The target is a protein of the TIGR00299 family, or possibly one domain of it. The site combines the edge of a beta sheet with a neighbouring helix and loops, and the binder is a minibinder of 81 residues. All structures and outcomes here are computed predictions, and none comes from an experiment.

Target sequence: MSSEVYSYLYEKILSEGALDVYTESIFMKKNRPAIKISVLCEVEDLEKFVDILILETSTFGVRYTKYNRAKIDREFREISTPYGNITVKLGYYKGSLIKVSPEYEQCKQMSKDNKVPIITIFNNINFFIQQEFKPNLLT

Starting binder: GSSRVFITLSYDEDDDSWQLYIEYDGVEVLIKVDGDEVEVEKDGDGEISDEFWEIILLFLDKIDDDDVKTQILSALIALSS

The predicted pose of the binder on its target:
Amino acid sequence: MSSEVYSYLYEKILSEGALDVYTESIFMKKNRPAIKISVLCEVEDLEKFVDILILETSTFGVRYTKYNRAKIDREFREISTPYGNITVKLGYYKGSLIKVSPEYEQCKQMSKDNKVPIITIFNNINFFIQQEFKPNLLT
Amino acid sequence: GSSRVFITLSYDEDDDSWQLYIEYDGVEVLIKVDGDEVEVEKDGDGEISDEFWEIILLFLDKIDDDDVKTQILSALIALSS
């Protein structure tokens, strides 16, 4: 998770009326890197912050549980880019497109084929994804 | 009751595990999920009030995995008896 995403979450949650917010990088079970976000809010505002947290972090298995994705509809599409064709996975929540992800192994192969760092491939593919799909990051 | 609630959400970037900590009115609940494994802890003085249950249910309503949701509810009910 980049520092820009932390800053965005921090500012979004405060602007929506939270009393305080903290973000930090931590390690969880099995020494896995993780993100920690803490929110202090009025109880009447809580449902709003639950919605923000779910959509921005994809927590509670909404998009990323490997065993159950019943509330997220998925679609695969092929898109053309200057580096070649790539398969992207589209994730929907409550009918809204909230995530589009390129296939990592295809990005890796494009990096080798074009002699361009993989991070550059990933950033450029995400640019074409935004132009093609314009996913909603918030509900 | 209290007018304020404190929430901490921790998750790994692979979305394989997460933790939810809620503090409300002096009572603390910690829910840890790792795949299909669920652990729940309760701390603080007192029982989980009706108001706190409403708070917890807001989060449970957002969980996609019915098996995980059921395990969390069962553990919380056991801790409240």

The binder's first strand pairs with the target's strand from Ile35 to Cys41, while its first helix lies against target residues including Leu46, Val50 and Phe60. Each step mutates the incumbent, the best binder so far, and is compared with it.

We begin with glutamine 19 to glutamate, in the binder's second strand, where the glutamine rests on the target's Met28. Predicted affinity is flat, so the incumbent stays. Glutamate has nearly the same shape and keeps that contact, which suggests the added charge matters little.

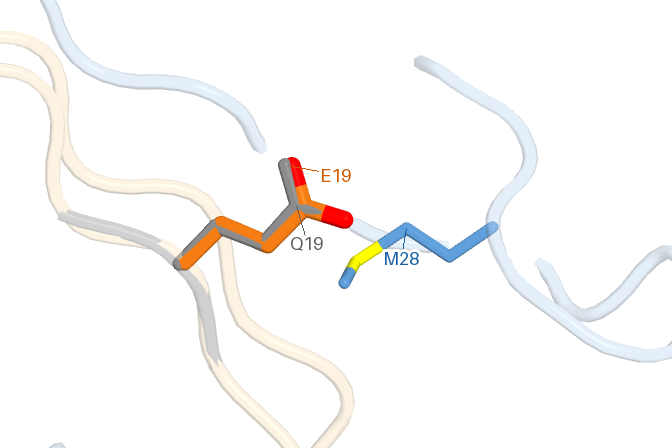
Glutamine 19 to glutamate beside target Met28, with the old side chain gray, the new one orange and the target blue. Throughout, dashed lines are the polar contacts of just the one model drawn; some don't hold up in repeat predictions, and the text doesn't count them.

Two first-strand mutations follow, phenylalanine 6 to valine and leucine 9 to tyrosine. The phenylalanine covers the target's Tyr22, Ser38, Val39 and Leu40. The leucine pairs its backbone with target Ile37 and touches Thr59 and Phe60. Predicted binding is judged far worse than the incumbent's, and no reliable complex emerges. Removing a broad ring or crowding the leucine's space could each be responsible.

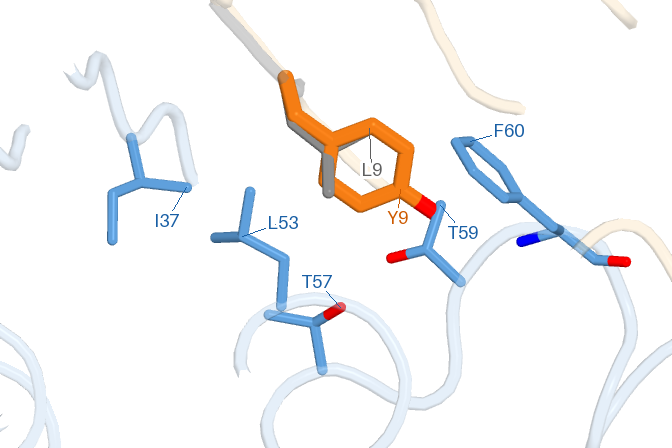
Leucine 9 to tyrosine, with target Ile37, Leu53, Thr57, Thr59 and Phe60.

Next, isoleucine 7 to glutamate accompanies glutamine 19 to glutamate. The isoleucine pairs its backbone with the target's Val39 and leans on Leu46, while the glutamine meets Met28. This form is predicted to grip far less tightly, with no dependable placement. Since Glu19 alone is tolerated, suspicion falls on Glu7, which would put a charge against nonpolar surface.

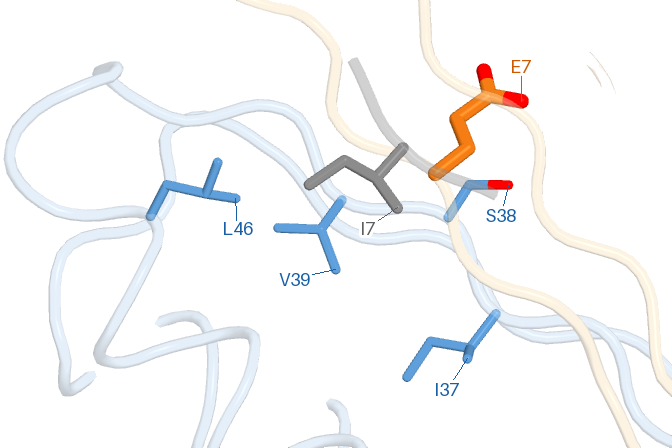
Isoleucine 7 to glutamate, with target Ile37, Ser38, Val39 and Leu46.

Valine 5 to tyrosine changes a first-strand residue that hydrogen-bonds to the backbone of target Cys41 and nestles among Cys41, Val43 and Leu46. The binder is expected to suffer a large loss in affinity, and its position becomes uncertain. The space probably fits a small branched side chain but cannot take a ring.

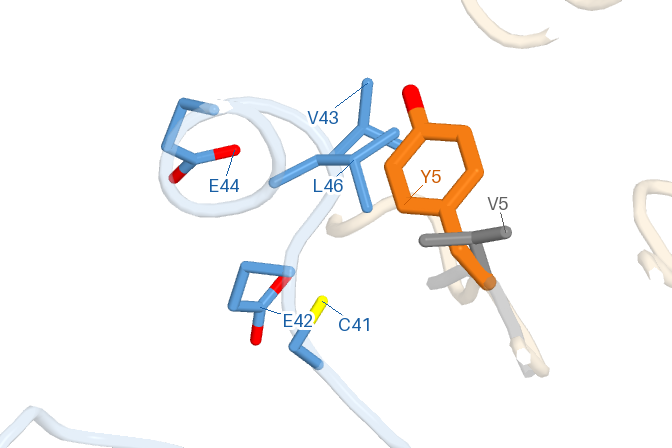
Valine 5 to tyrosine, with target Cys41, Val43 and Leu46.

Further along the strand, serine 10 to glutamine replaces a small residue touching the target's Met28. In the prediction, this leaves binding about as it was, and it is not kept. The longer side chain reaches target Ile26 and Lys36 instead, apparently an even trade.

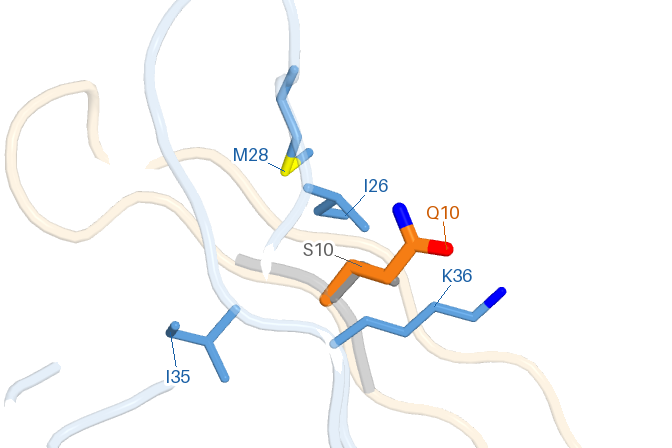
Serine 10 to glutamine, with target Ile26, Met28, Ile35 and Lys36.

Arginine 4 to lysine is now paired with leucine 20 to lysine. The first-strand arginine lies on the target's Leu19, and the second-strand leucine only grazes Phe60. The pair is computed to be strongly unfavorable, yielding no trustworthy complex. Arginine to lysine is a conservative swap, so a charge in place of Leu20 seems the likelier problem, perhaps through the binder's own packing. Neither mutation is tested alone.

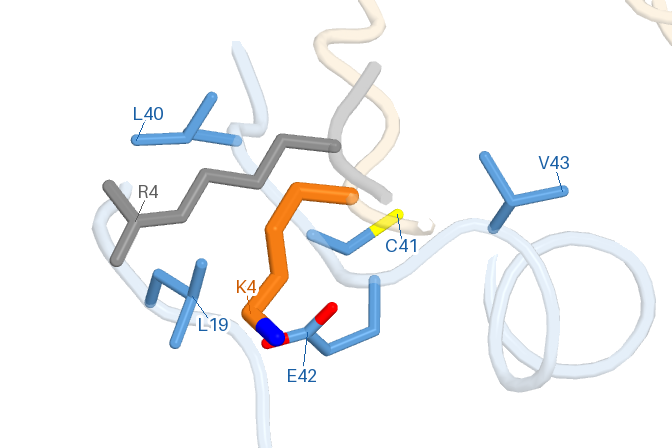
Arginine 4 to lysine, with target Leu19, Leu40 and Glu42.

The following step combines phenylalanine 6 to histidine with glutamine 19 to serine, changing the ring over target Tyr22 and Ser38 to Leu40, and the contact with Met28. Predicted affinity goes down. His6 merely brushes the target's strand, Ser19 finds no stable partner, and binder Val5 slips off target Cys41 and Leu46. Smaller, more polar side chains probably cover this face less well.

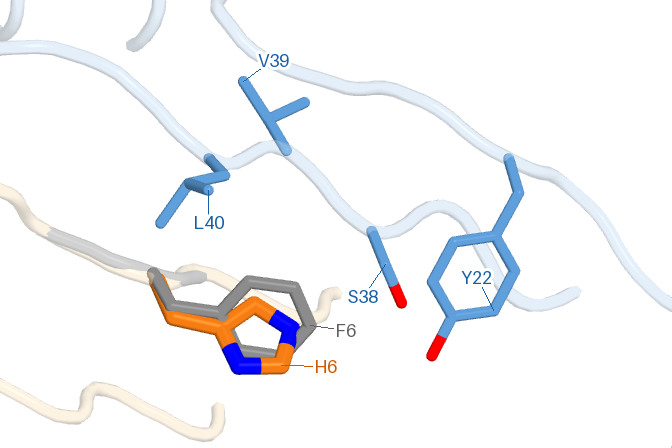
Phenylalanine 6 to histidine, with target Tyr22, Ser38, Val39 and Leu40.

Now come valine 5 to arginine, aspartate 15 to methionine and phenylalanine 59 to threonine. The valine sits among the target's Cys41, Val43 and Leu46, the loop aspartate has no lasting contact, and the helical phenylalanine spans target Leu46, Val50 and Phe60. Modelled binding is judged far worse, and the binder cannot be placed with confidence. Arginine may overfill the valine's space, as tyrosine seems to, but losing the phenylalanine could also hurt.

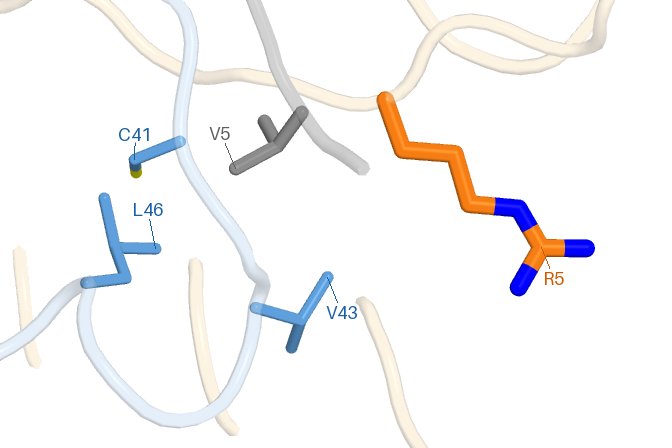
Valine 5 to arginine, with target Cys41, Val43 and Leu46.

Another set joins serine 3 to asparagine, serine 10 to phenylalanine and tyrosine 24 to lysine. The binder's Ser3 hydrogen-bonds to target Glu42 and the Val43 backbone, Ser10 touches Met28, and Tyr24, in the second strand, rests on Val43. This form is expected to hold on far less tightly. With no credible complex to inspect, the cause cannot be assigned.

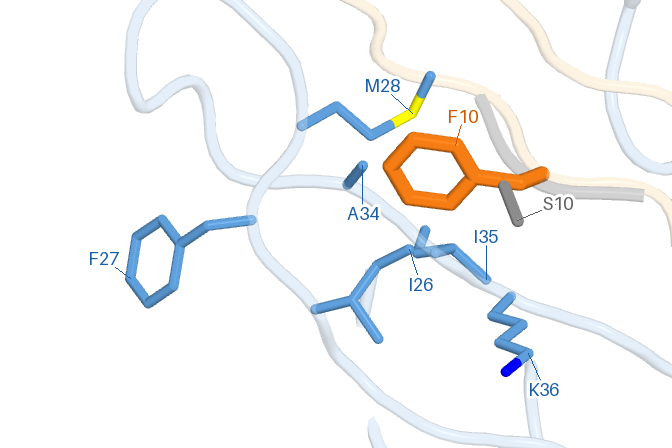
Serine 10 to phenylalanine, with target Ile26, Met28 and Lys36.

In the binder's first helix, leucine 58 to isoleucine reshapes a side chain lying on the target's Leu46 and Glu47. The prediction is parity with the incumbent, which stays. Ile58 exchanges target Leu46 for Val50, and binder Lys62 and Asp65 gain salt bridges to target Glu47 and Arg69. Additional contacts need not mean better predicted binding.

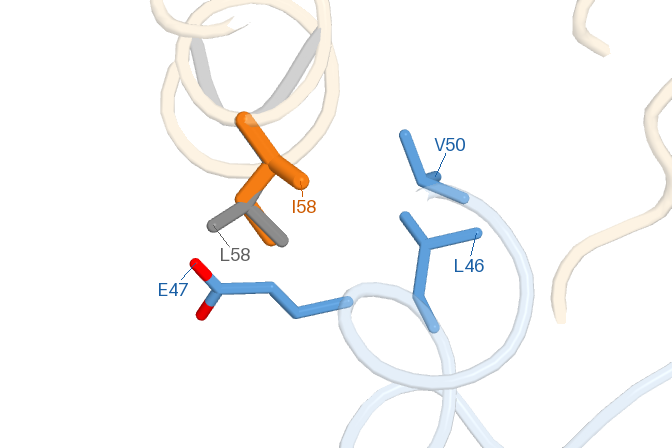
Leucine 58 to isoleucine, with target Leu46, Glu47 and Val50.

Arginine 4 to tyrosine revisits the contact with the target's Leu19. Computed binding is essentially unchanged, and the mutation is set aside. The ring keeps Leu19 and adds target Glu42, while binder Ser3 loses its hydrogen bond to Glu42 and two packing contacts lapse elsewhere. Positive charge appears dispensable here.

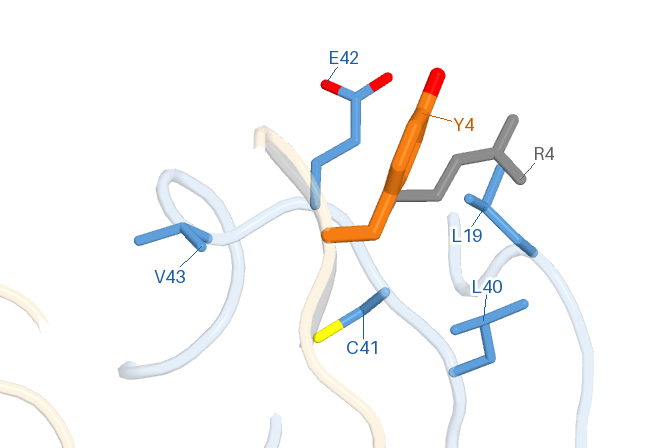
Arginine 4 to tyrosine, with target Leu19, Leu40 and Glu42.

We then take arginine 4 to asparagine, aspartate 15 to glycine and leucine 58 to lysine together. The arginine touches target Leu19, the aspartate has no regular partner, and the leucine meets target Leu46 and Glu47. The combination is predicted to be unfavorable. Asn4 only skims the surface, Gly15 stays unengaged, and Lys58 retains just Leu46. Binder Val5 also loses Leu46, and Ser3 and Ser10 each lose a contact. Thinner packing is a plausible cause.

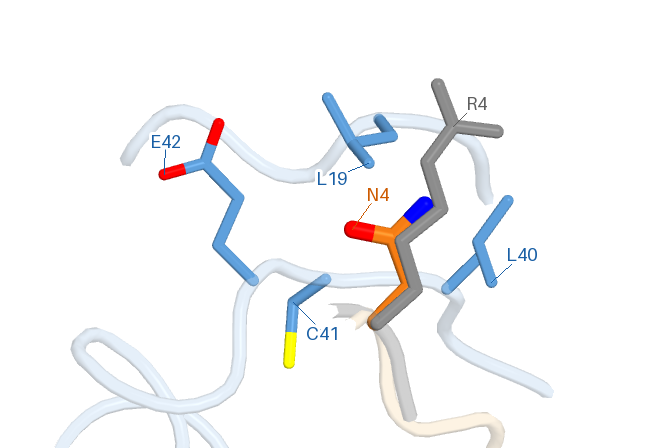
Arginine 4 to asparagine, with target Leu19, Leu40, Cys41 and Glu42.

Leucine 57 to histidine and lysine 62 to arginine both fall in the first helix. The leucine has no persistent target contact. The lysine lies across the target's Val50, Ile54 and Phe60 and forms a salt bridge with Asp51. Predicted affinity goes up, and this variant becomes the incumbent. His57 remains unengaged, while Arg62 gives up Phe60 but bridges both Glu47 and Asp51. Arginine's broad charged group suits two neighbouring acids, although the paired mutations prevent us from crediting it alone.

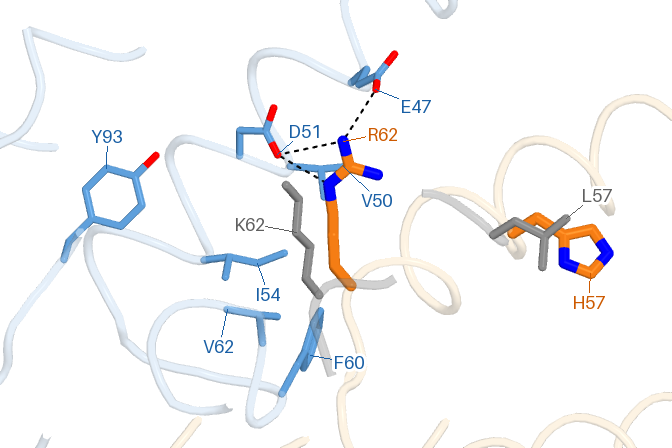
Lysine 62 to arginine and leucine 57 to histidine, with target Glu47, Val50, Asp51 and Ile54.

Threonine 8 to serine removes a methyl group from a first-strand residue that touches the target's Lys36 and Ser38 and hydrogen-bonds to the latter. Against the incumbent, its predicted binding is judged better, and it is carried forward. Serine preserves those interactions, and binder Ser10 now reaches Lys36. The strands may settle together more easily, though the contacts offer little explanation.

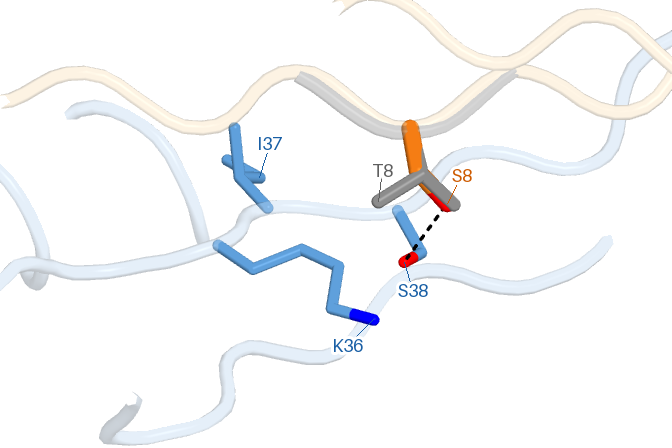
Threonine 8 to serine, with target Lys36, Ile37 and Ser38.

Isoleucine 7 to tyrosine comes with aspartate 61 to glutamine. The isoleucine sits against the target's Val39 and Leu46, and the helical aspartate forms a salt bridge with Lys108. This form grips less tightly in the model and is dropped. Tyr7 keeps the old contacts, reaches target Val50 and Leu53, and hydrogen-bonds to the Phe49 backbone, while Gln61 loses the salt bridge. Strain from the larger ring or the missing charge pair could outweigh the additions.

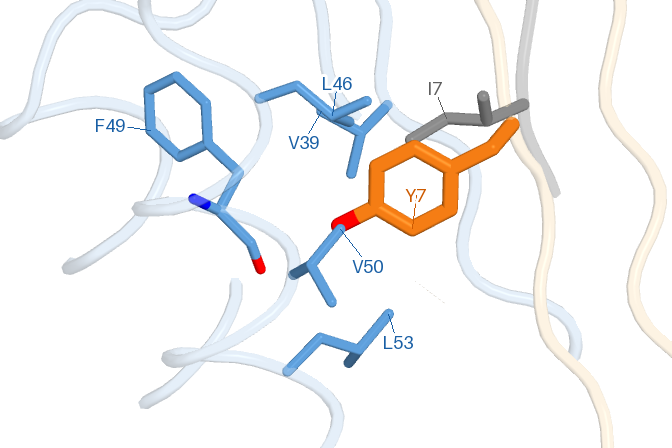
Isoleucine 7 to tyrosine, with target Val39, Leu46, Phe49, Val50 and Leu53.

Glutamate 37 to lysine reverses a charge in the binder's fourth strand, at a residue with only glancing contact with the target's Lys29. Affinity is expected to match the incumbent's, so nothing is adopted. The new lysine has no consistent partner, and binder His57 picks up target Tyr104. Position 37 is probably too peripheral to matter much.

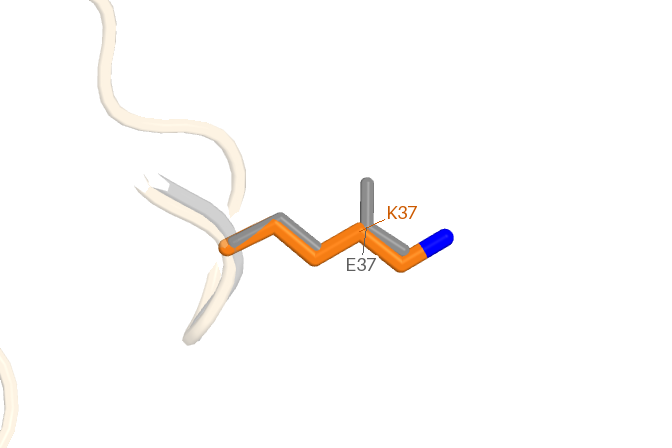
Close-up of glutamate 37 to lysine, with no target residue near enough to draw.

Arginine 62 to lysine is tried with lysine 69 to arginine. The arginine bridges target Glu47 and Asp51, and the lysine, in the second helix, touches target Tyr104 and pairs with Glu105. The modelled effect is to leave binding much as it was, and the incumbent stands. Lys62 keeps Asp51 and regains Phe60 but loses Glu47, while Arg69 disengages. This cautions against attributing the earlier predicted gain to the second salt bridge alone.

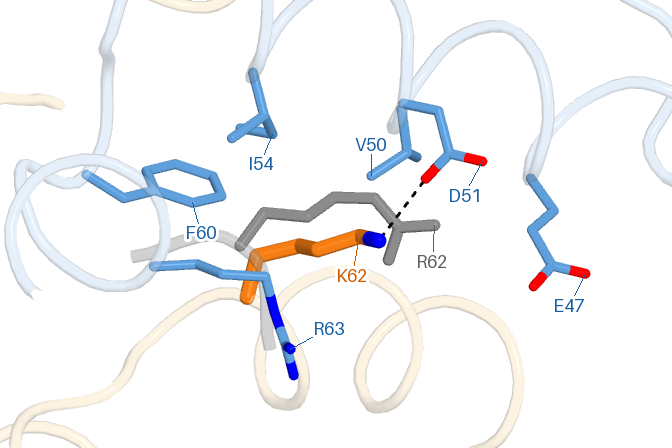
Arginine 62 to lysine, with target Glu47, Val50, Asp51, Ile54 and Phe60.

At the end of the first strand, we take serine 10 to alanine, tyrosine 11 to valine and aspartate 12 to serine. The serine touches target Lys36, the tyrosine Thr59, and the aspartate Met28 and Arg32. The set is predicted to be favorable and becomes the incumbent. The smaller residues keep those partners except Met28. Binder Glu13 gains a backbone hydrogen bond to target Pro33 and binder Ile7 reaches Leu53, although Leu9 leaves Phe60 and Asp34 loses its salt bridge to Lys29. Less bulk, with valine's liking for strands, may let the pairing extend, but the credit belongs to the group.

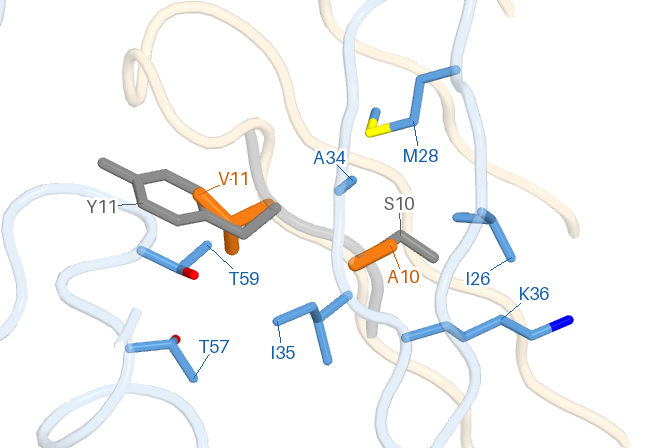
Tyrosine 11 to valine and serine 10 to alanine, with target Ile35, Lys36, Thr57 and Thr59.

Threonine 70 to serine alters a second-helix residue with no regular target contact. Predicted affinity is flat, and the incumbent is retained. Serine likewise finds no partner, and binder Ile7 losing target Leu53 has no evident cost.

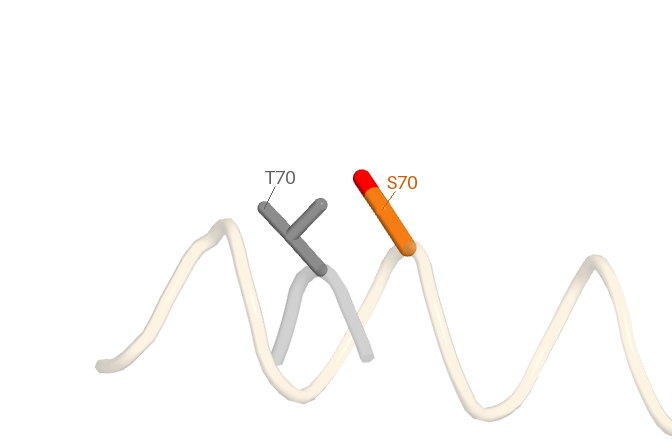
Close-up of threonine 70 to serine, with no target residue near enough to draw.

The best design overall carries Ser8, Ala10, Val11, Ser12, His57 and Arg62. It is predicted to bind far better than the starting binder, with a confidently modelled interface.

Final binder: GSSRVFISLAVSEDDDSWQLYIEYDGVEVLIKVDGDEVEVEKDGDGEISDEFWEIIHLFLDRIDDDDVKTQILSALIALSS

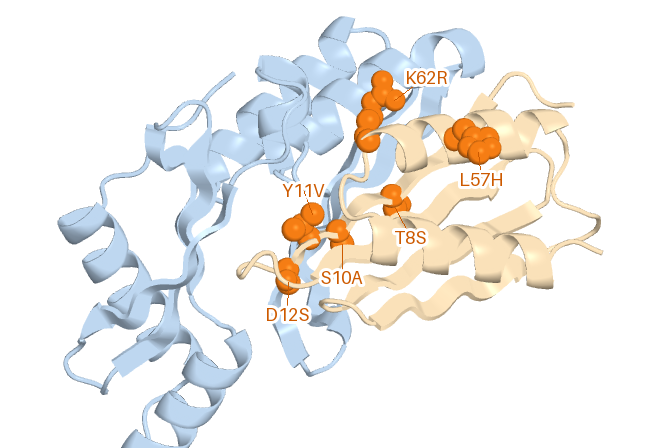
The final complex, with the target pale blue, the binder pale orange and side chains that differ from the start as orange spheres.

The predictions favor a binder that extends the target's sheet, with backbone hydrogen bonds from binder positions 3, 5, 7, 9 and 13 to target Val43, Cys41, Val39, Ile37 and Pro33. Along that strand they favor valine at 5, a broad nonpolar ring at 6, and aliphatic side chains at 7 and 9 facing target Leu46 and Leu53. Serine at 8 keeps the hydrogen bond to target Ser38 with little bulk, and compact residues at 10 to 12 do well as a group.

On the binder's helix, the favored design keeps nonpolar residues at 55, 58 and 59 against target Leu46 and Val50, and a long positive side chain at 62 beside target Glu47 and Asp51. Binder Trp18 covers target Thr59 and Phe60, and acids at 14 to 16 meet target Arg32, Lys99 and Lys89, though their individual worth is not established. Binder positions 4, 19, 37 and 70 each tolerate a substitution. The clearest thing to avoid is a bulky residue at 5. On evidence from combined mutations, the predictions also discourage shrinking the ring at 6, enlarging 7 or 9, and placing charges at 5, 7 or 20.